Designing a minibinder for UniProt A7UA95

The target is the protein with UniProt accession A7UA95.

Target sequence: ASLSLLSISDLVPDLQFIFFWMSNAIEILYFIQQKSPAYMQTIELMDDKAGSKESLLSATISANEEAMTILEEVIMYTFQQCVYYITKTLYVVLPGLLDCNPFGTEPSSEQCRRAAGVCVCAVCVMPEAVRRVVSVFQTTSDLLQQYQVHSEIQSQMFAYLFFFTNVSLFNQLIDKGPARGWFQRSRVLQIQASVKILLDWAKGAGHNHLAQKFFAKFCSTVTILASPPQQLSQMSWKALCAEHPSLKPVQLHRILTQYQLMAELGPLPIWQPSSEDEAYIYRTVDLLESFENH

Starting binder: SKVRITIEVEGPPEVAEILAEVIRFLAEEAGAEEVEVRVEDGRVTITITGLSEEMAKYLLELIKRLAEKYGVKVTYEIEEL

Predicted complex (target, then binder):
């Protein structure tokens, strides 16, 4: 079946079963880990004149280690399956962030008046495209809480989801942005506002530090593109690299090239790469990011 | 609707028996009404009764993945109750 129309709500039943199995495997693993020292201590206190104590202890250690290895594989497999389904959905919905307008989507006159009266009148309207992305993150959060998944595994899952979001949006912007008009200033400001809605969700959900770390490249890109020309034209190459360490030289060079075209600026001497970076600004192999996790 | 799954595991006995024990723990935590493990002539047979069809399918997919990784052959039958 095609995944092009897939929503996260269609996957919730499958995700519920996968999270259920993952949580059970985690619980059994912790039980074995907590009980193993006590059981080993009991064996060591046994009085065994036939010498079978050492054989029993060795066999018990081996069986526990093999059981824990299998459970760790179950946890890893179920984690990968969750990530697979969630990122398939994210891959489909993320491009909409680049095309939506959080400022200019005007509801009917009645909807505008109601929005103004219910204390949301001063903020961006959440476009359907942004709502779909946030729904993926929110549904994931809800499932992790429902099954009481250990906080380390929750952090790993959201770290990967922000990483995936970063790579997907960055690669699409760089690759398709010129043809799609995504580098025009009004569009960039709309993208920045849409990204802020997702970042506000991450902050409210307690994942701000993960978003800051794993979503940095796309956010830096948008920050540069959204900068006023008077401000950006006074920042040297070295200053930009220092402010945006997540960007590789080839990436920063491409972003500045697109900015110059959009702002109708000629080449600027202060944007000349440092001598160290000059060899790297044309390494096209480094332009797009890999979805492989390091 | 509830089902009965009969799973046969063929492979190195120490791996097959540990895998069967893990499967039994998972089935019991998932709410299986009965889990039976038999070891005969180097084969391990696991019968799990009382899981929903949907839970049984996810368990079987997990078991197939584990069997492939650990080099044991798994065959199974599903029977509606």
């Amino acid at each position: 079946a095609s995944l092009s129309l897939l929503s996260i709500s269609d996957l919730v039943p499958d995700l519920q079963f996968i999270f259920f199995w993952m949580s059970n495997a985690i619980e059994i693993l912790y039980f074995i880990q907590q009980k193993s020292p006590a059981y080993m201590q009991t064996i060591e206190l046994m009085d065994d004149k036939a010498g079978s104590k050492e054989s029993l202890l060795s066999a018990t250690i081996s069986a526990n280690e093999e059981a824990m290895t299998i459970l760790e594989e179950v946890i890893m497999y179920t984690f990968q399956q969750c990530v697979y389904y969630i990122t398939k959905t994210l891959y489909v919905v993320l491009p909409g962030l680049l095309d939506c307008n959080p400022f200019g989507t005007e509801p009917s006159s009645e909807q505008c008046r109601r929005a103004a009266g219910v204390c949301v009148c001063a903020v961006c309207v959440m476009p359907e495209a942004v709502r779909r992305v946030v729904s993926v993150f929110q549904t994931t959060s809800d499932l992790l809480q429902q099954y009481q998944v250990h906080s380390e595994i929750q952090s790993q899952m959201f770290a990967y989801l922000f990483f995936f979001t970063n790579v997907s949006l960055f690669n699409q912007l760089i690759d398709k942005g010129p043809a799609r008009g995504w580098f025009q200033r009004s569009r960039v400001l709309q993208i920045q506002a849409s990204v802020k809605i997702l970042l506000d969700w991450a902050k409210g959900a307690g994942h701000n530090h993960l978003a800051q770390k794993f979503f940095a490249k796309f956010c830096s890109t948008v920050t540069i593109l959204a900068s006023p020309p008077q401000q950006l034209s006074q920042m040297s190459w070295k200053a930009l690299c220092a402010e945006h360490p997540s960007l590789k030289p080839v990436q920063l060079h491409r972003i500045l090239t697109q900015y110059q075209l959009m702002a109708e600026l000629g080449p600027l001497p202060i944007w000349q790469p440092s001598s160290e970076d000059e060899a790297y600004i044309y390494r096209t192999v480094d332009l797009l990011e890999s979805f492989e996790n390091h | 609707s509830k089902v009965r799954i009969t799973i046969e595991v063929e492979g190195p006995p120490e791996v097959a028996e540990i895998l069967a024990e893990v499967i039994r723990f998972l089935a019991e935590e998932a709410g299986a009404e009965e889990v039976e493990v038999r070891v005969e002539d180097g084969r391990v047979t696991i019968t799990i009764t009382g899981l929903s069809e949907e839970m049984a399918k996810y368990l079987l997919e997990l078991i197939k993945r584990l069997a492939e990784k650990y080099g044991v052959k798994v065959t199974y039958e599903i029977e509606e109750l």

Every structure and outcome below is a model's prediction, and none has been checked by experiment.

1. What happens with leucine in place of Ile18 and tryptophan in place of Phe25, both in the binder's first helix? The starting binder has no reliable placement on the target, so neither old residue has contacts to assign. The candidate is predicted to bind just as poorly. Its placement is also uncertain, and the starting binder remains the working design.

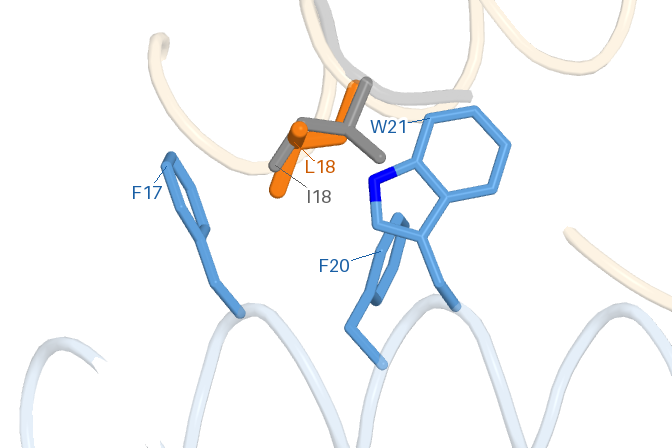
Leucine (orange) in place of binder Ile18 (gray), with target Phe17, Phe20 and Trp21 (blue) and the old binder overlaid on the new pose. In every panel, a dashed line is a polar contact in that particular model; the text follows the consensus of the predictions, so the two can differ.

2. What if the binder's first helix has tryptophan in place of Phe25 and tyrosine in place of Glu29? Neither old residue has a dependable partner. Predicted affinity stays equally low. The model still cannot settle where the binder sits, and both edits are dropped.

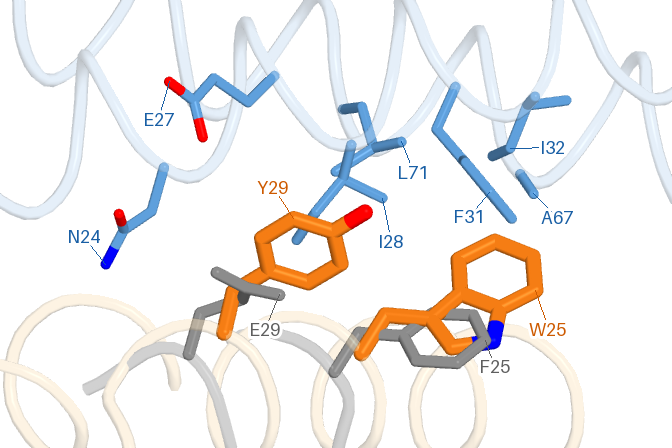
Tryptophan in place of binder Phe25 and tyrosine in place of Glu29, with target residues including Glu27, Ile28, Ile32 and Ala67.

3. How does the binder fare with tryptophan in place of Phe25 and, in its second helix, phenylalanine in place of Leu62? Again the old residues have no established contacts. By the score, this candidate is as poor as the start. Enlarging a hydrophobic side chain on each helix yields no definite interface, and the working design stands.

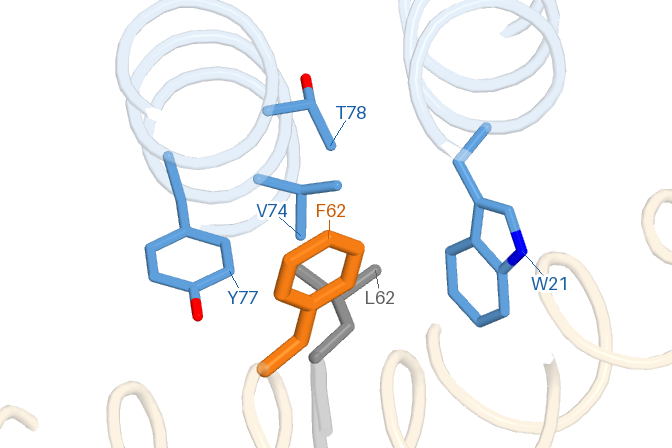
Phenylalanine in place of binder Leu62, with target Trp21, Val74, Tyr77 and Thr78.

4. What about tryptophan in place of binder Phe25 with two second-helix edits, threonine in place of Glu61 and tyrosine in place of Arg65? None of the old residues has a known partner. The candidate is predicted to bind far better and becomes the working design. Binder Trp25 rests against target Ile28, Ile32 and Ala67, a nonpolar patch suited to a broad ring. Binder Thr61 and Tyr65 both meet target Tyr77, and Tyr65 also lies against target Glu73 and hydrogen-bonds to it. Trp25 was not enough in earlier candidates, so one or both second-helix edits probably matter, perhaps together with it.

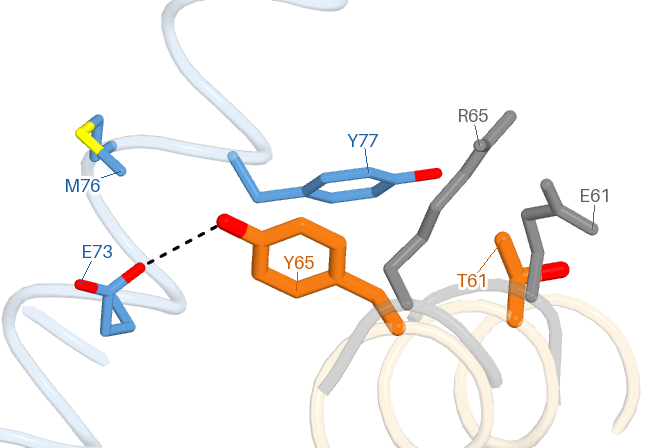
Threonine in place of binder Glu61 and tyrosine in place of Arg65, with target Glu73, Met76 and Tyr77.

5. What follows from phenylalanine in place of binder Ile18, glutamate in place of Thr61 and arginine in place of Tyr65? Ile18 touches target Ala63, Glu66, Ala67 and Ile70, while the other two share target Tyr77 and Tyr65 bonds to target Glu73. Predicted affinity falls sharply, and the edits are discarded. The binder no longer has a reliable placement. Undoing the second-helix edits may be the cause, so the phenylalanine cannot be judged separately.

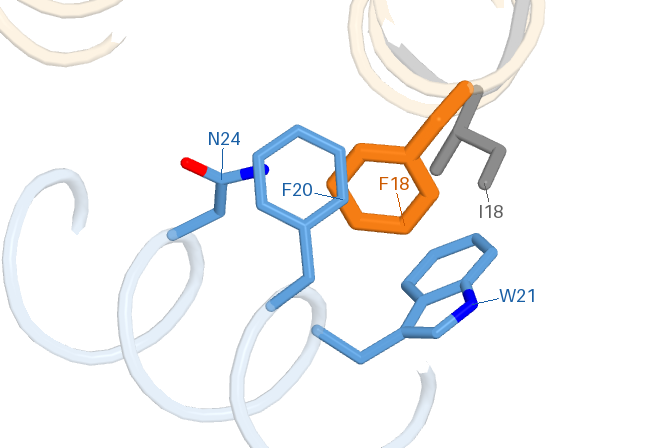
Phenylalanine in place of binder Ile18, with target Phe17's neighbors Phe20, Trp21 and Asn24 and the old binder overlaid on the new pose.

6. What if the binder keeps Tyr65 but takes phenylalanine in place of Met55, glutamate in place of Thr61 and isoleucine in place of Leu62? Met55 contacts target Phe17, Phe20 and Trp21; Thr61 meets target Tyr77; and Leu62 touches target Trp21, Val74 and Tyr77. The candidate is far inferior by the score and is set aside. Phe55 has a backbone hydrogen bond to target Trp21 but no longer packs against it, and Glu61 only grazes target Tyr77. Ile62 adds target Thr78, and contacts also form elsewhere. A rigid ring at 55 or a negative charge at 61 may outweigh those gains.

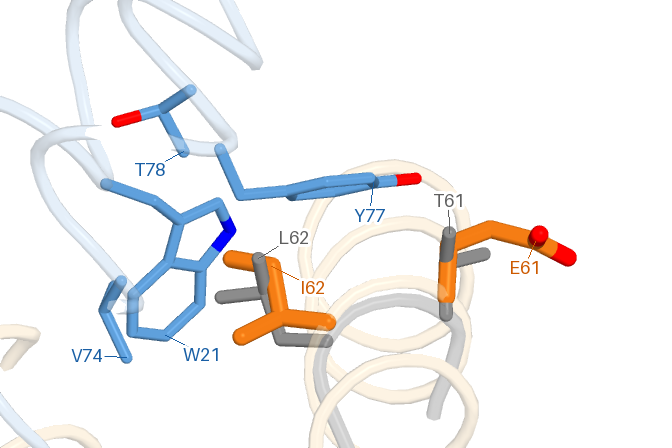
Isoleucine in place of binder Leu62 and glutamate in place of Thr61, with target Trp21, Val74, Tyr77 and Thr78.

7. What is the effect of arginine in place of binder Glu54, glutamate in place of Thr61 and arginine in place of Tyr65? Glu54 leans on target Phe17, and the other two between them cover target Glu73 and Tyr77. The combination is predicted to be harmful, though with some doubt, and is not kept. Arg54 forms a salt bridge with target Asp14, Arg65 forms one with target Glu73, and Glu61 hydrogen-bonds to target Tyr77. These polar links may partly offset the packing that binder positions 65 and 70 lose against target Glu73.

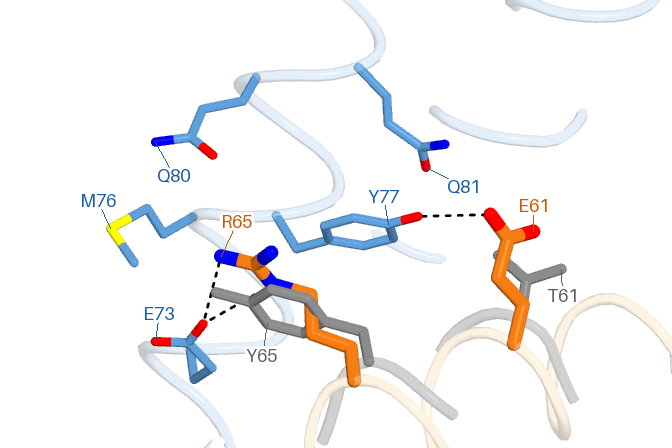
Arginine in place of binder Tyr65 and glutamate in place of Thr61, with target Glu73, Met76, Tyr77, Gln80 and Gln81.

8. How does leucine in place of binder Met55 fare alongside glutamate in place of Thr61 and arginine in place of Tyr65? Met55 sits among target Phe17, Phe20 and Trp21, and the other two by target Glu73 and Tyr77. This candidate is predicted to bind far worse and is dropped. Leu55 keeps methionine's aromatic partners, but Glu61 scarcely reaches target Tyr77, Arg65 loses target Glu73, and binder Leu19 leaves target Ile70. The edits at 61 and 65 are the likelier cause, although leucine may contribute.

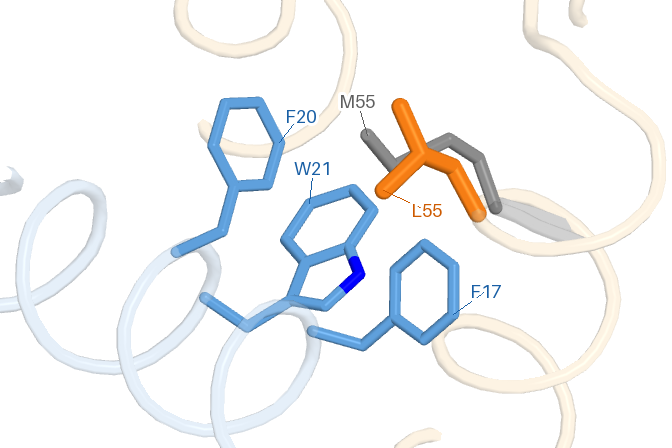
Leucine in place of binder Met55, with target Phe17, Phe20 and Trp21.

9. What about methionine in place of binder Ala30, again with glutamate in place of Thr61 and arginine in place of Tyr65? Ala30 tucks against target Phe20 and Trp21, while the other two lie along target Tyr77. Predicted affinity falls steeply, leaving the working design unchanged. The new placement is too uncertain to read contacts from. Methionine might crowd the target's rings, but the other two edits accompany large losses without it.

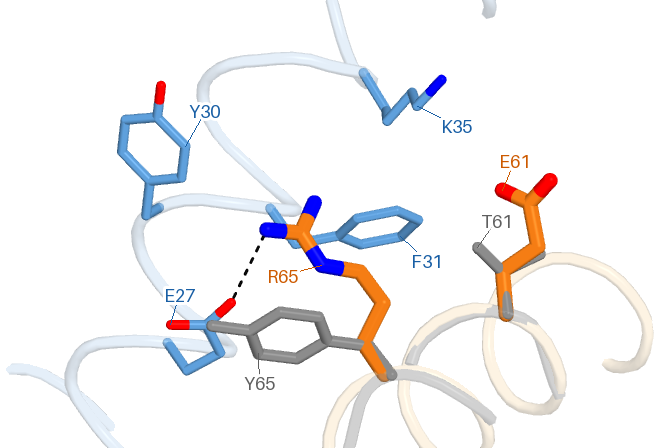
Arginine in place of binder Tyr65 and glutamate in place of Thr61, with target Glu27, Tyr30, Phe31 and Lys35 and the old binder overlaid on the new pose.

10. What happens when the binder has glutamine in place of Glu21, arginine in place of Glu54, isoleucine in place of Leu62 and lysine in place of Leu81? Glu54 touches target Phe17, Leu62 meets target Trp21, Val74 and Tyr77, and the others make no lasting contact. The candidate is slightly superior by the score and becomes the working design. Arg54 stays on target Phe17, while Ile62 keeps leucine's partners and adds target Thr78. Binder Leu51 gains target Trp21, and binder Leu26 gains a backbone hydrogen bond to target Asn24. Closer packing or a less negative binder could explain the gain, but no edit is isolated.

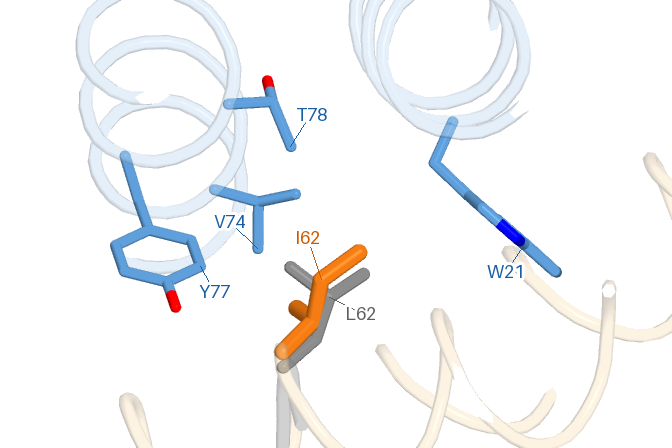
Isoleucine in place of binder Leu62, with target Trp21, Val74, Tyr77 and Thr78.

11. What comes of lysine in place of binder Glu10 and glutamine in place of Thr61? Glu10, on the first strand, has no lasting partner, and Thr61 rests on target Tyr77. Predicted affinity rises, and both edits join the working design. Lys10 finds no steady partner either, Gln61 only brushes target Tyr77, and binder Glu29 now lies near the like-charged target Glu27. These contacts do not explain the gain. Added positive charge may suit a site bearing several acidic residues.

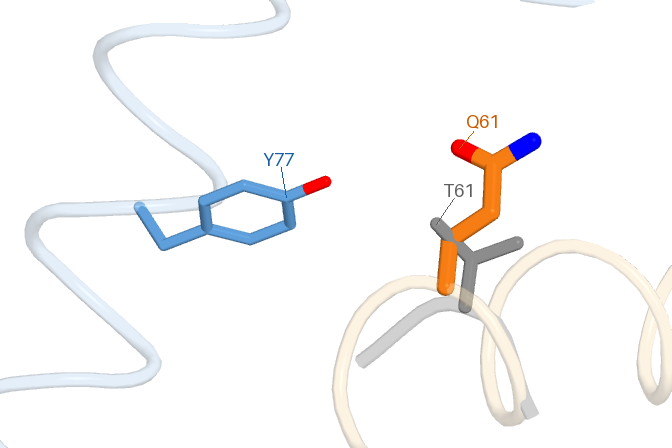
Glutamine in place of binder Thr61, with target Tyr77.

12. How does the binder respond to tyrosine in place of Trp25, tyrosine in place of Ile62 and arginine in place of Lys69? Trp25 covers target Ile28, Ile32 and Ala67; Ile62 meets target Trp21, Val74, Tyr77 and Thr78; and Lys69 forms a salt bridge with target Glu73. The set is predicted to be harmful and is rejected. Tyr25 hydrogen-bonds to the backbone of target Tyr39 but loses Ala67, and Tyr62 bonds to target Gln81 but loses Val74. Arg69 keeps the salt bridge. Binder Ile18 and Leu19 both leave target Ile70, suggesting that the new polar bonds do not repay the lost hydrophobic packing.

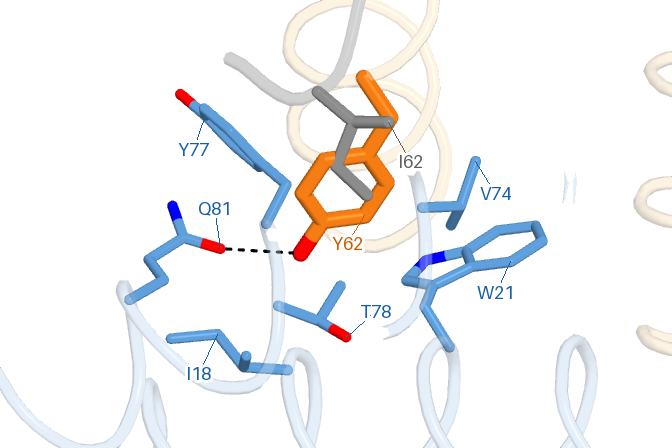
Tyrosine in place of binder Ile62, with target Ile18, Trp21, Val74, Tyr77, Thr78 and Gln81.

13. What do glutamate in place of binder Arg43 and lysine in place of Glu53 do? The old residues, on the third strand and second helix respectively, make no lasting target contact. The pair is predicted to be harmless but brings no gain, and is not kept. The new side chains also stay clear of the target and net charge is unchanged, which probably explains the result.

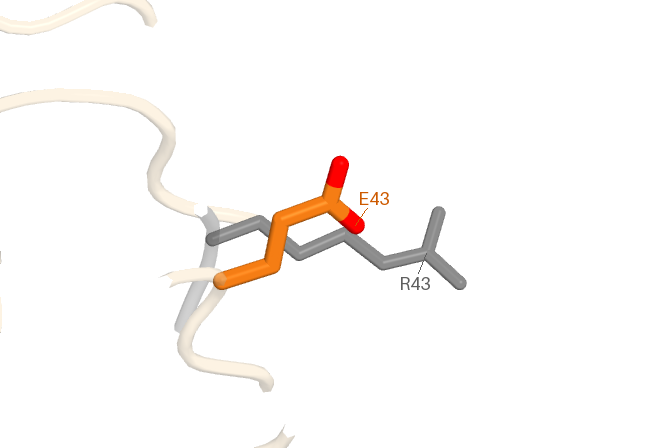
Glutamate in place of binder Arg43, with no target residue near enough to draw.

14. What about arginine in place of binder Lys69 alone? The lysine, on the second helix, lies against target Glu73 and forms a salt bridge with it. Predicted affinity stays about the same, so the working design keeps lysine. Arginine preserves both interactions, while a hydrogen bond to target Glu73 passes from binder Tyr65 to binder Tyr70. Either positive side chain seems to serve, which points to one or both tyrosines as the problem in candidate 12.

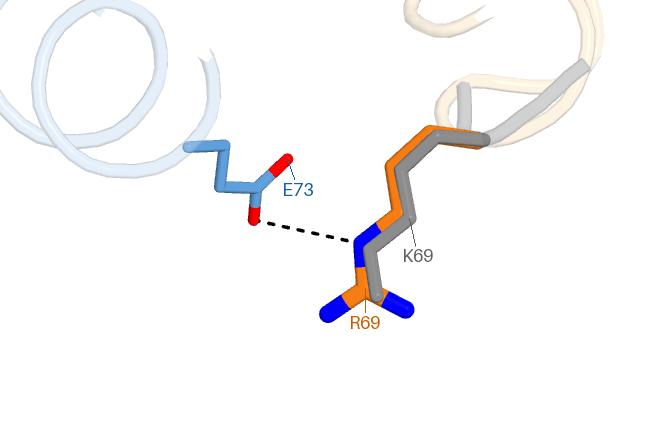
Arginine in place of binder Lys69, with target Glu73.

The best design overall is candidate 11, predicted to bind far better than the start. It carries the new residues Lys10, Gln21, Trp25, Arg54, Gln61, Ile62, Tyr65 and Lys81.

Final binder: SKVRITIEVKGPPEVAEILAQVIRWLAEEAGAEEVEVRVEDGRVTITITGLSERMAKYLLQIIKYLAEKYGVKVTYEIEEK

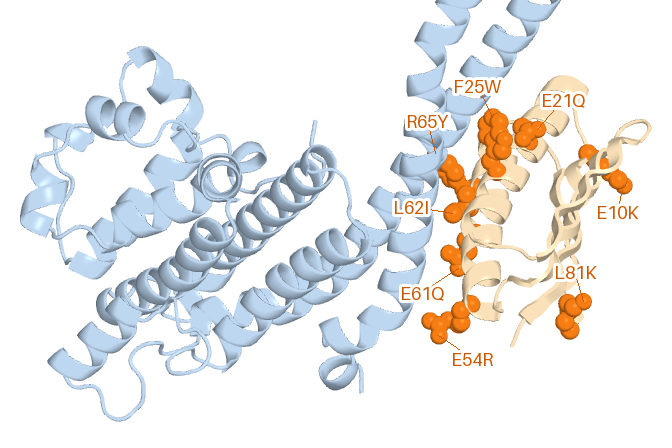
The final complex, with the target pale blue, the binder pale orange and side chains that differ from the start as orange spheres.

The predictions favor a binder that lays two largely hydrophobic helix faces across this target's helices. On the first, aliphatic Ile18, Leu19 and Val22 gather around target Ile70, and a broad Trp25 covers target Ile28, Ile32 and Ala67. The target's Trp21 is surrounded by nonpolar binder residues, including Leu26, small Ala30, flexible Met55 and a branched isoleucine or leucine at 62. Polar groups meet the target's acids: binder Arg54 and Tyr58 pair with target Asp14, while binder Tyr65 and a lysine or arginine at 69 engage target Glu73. Tyr65 also packs against target Tyr77, beside a neutral threonine or glutamine at binder position 61.

The predictions disfavor glutamate at binder position 61, with or without arginine at 65, and tyrosines at 25 and 62 that trade hydrophobic packing for hydrogen bonds. Larger residues at 18, 30 and 55 show no benefit either. All of these cautions rest on combined edits, so the share of any single position remains an inference.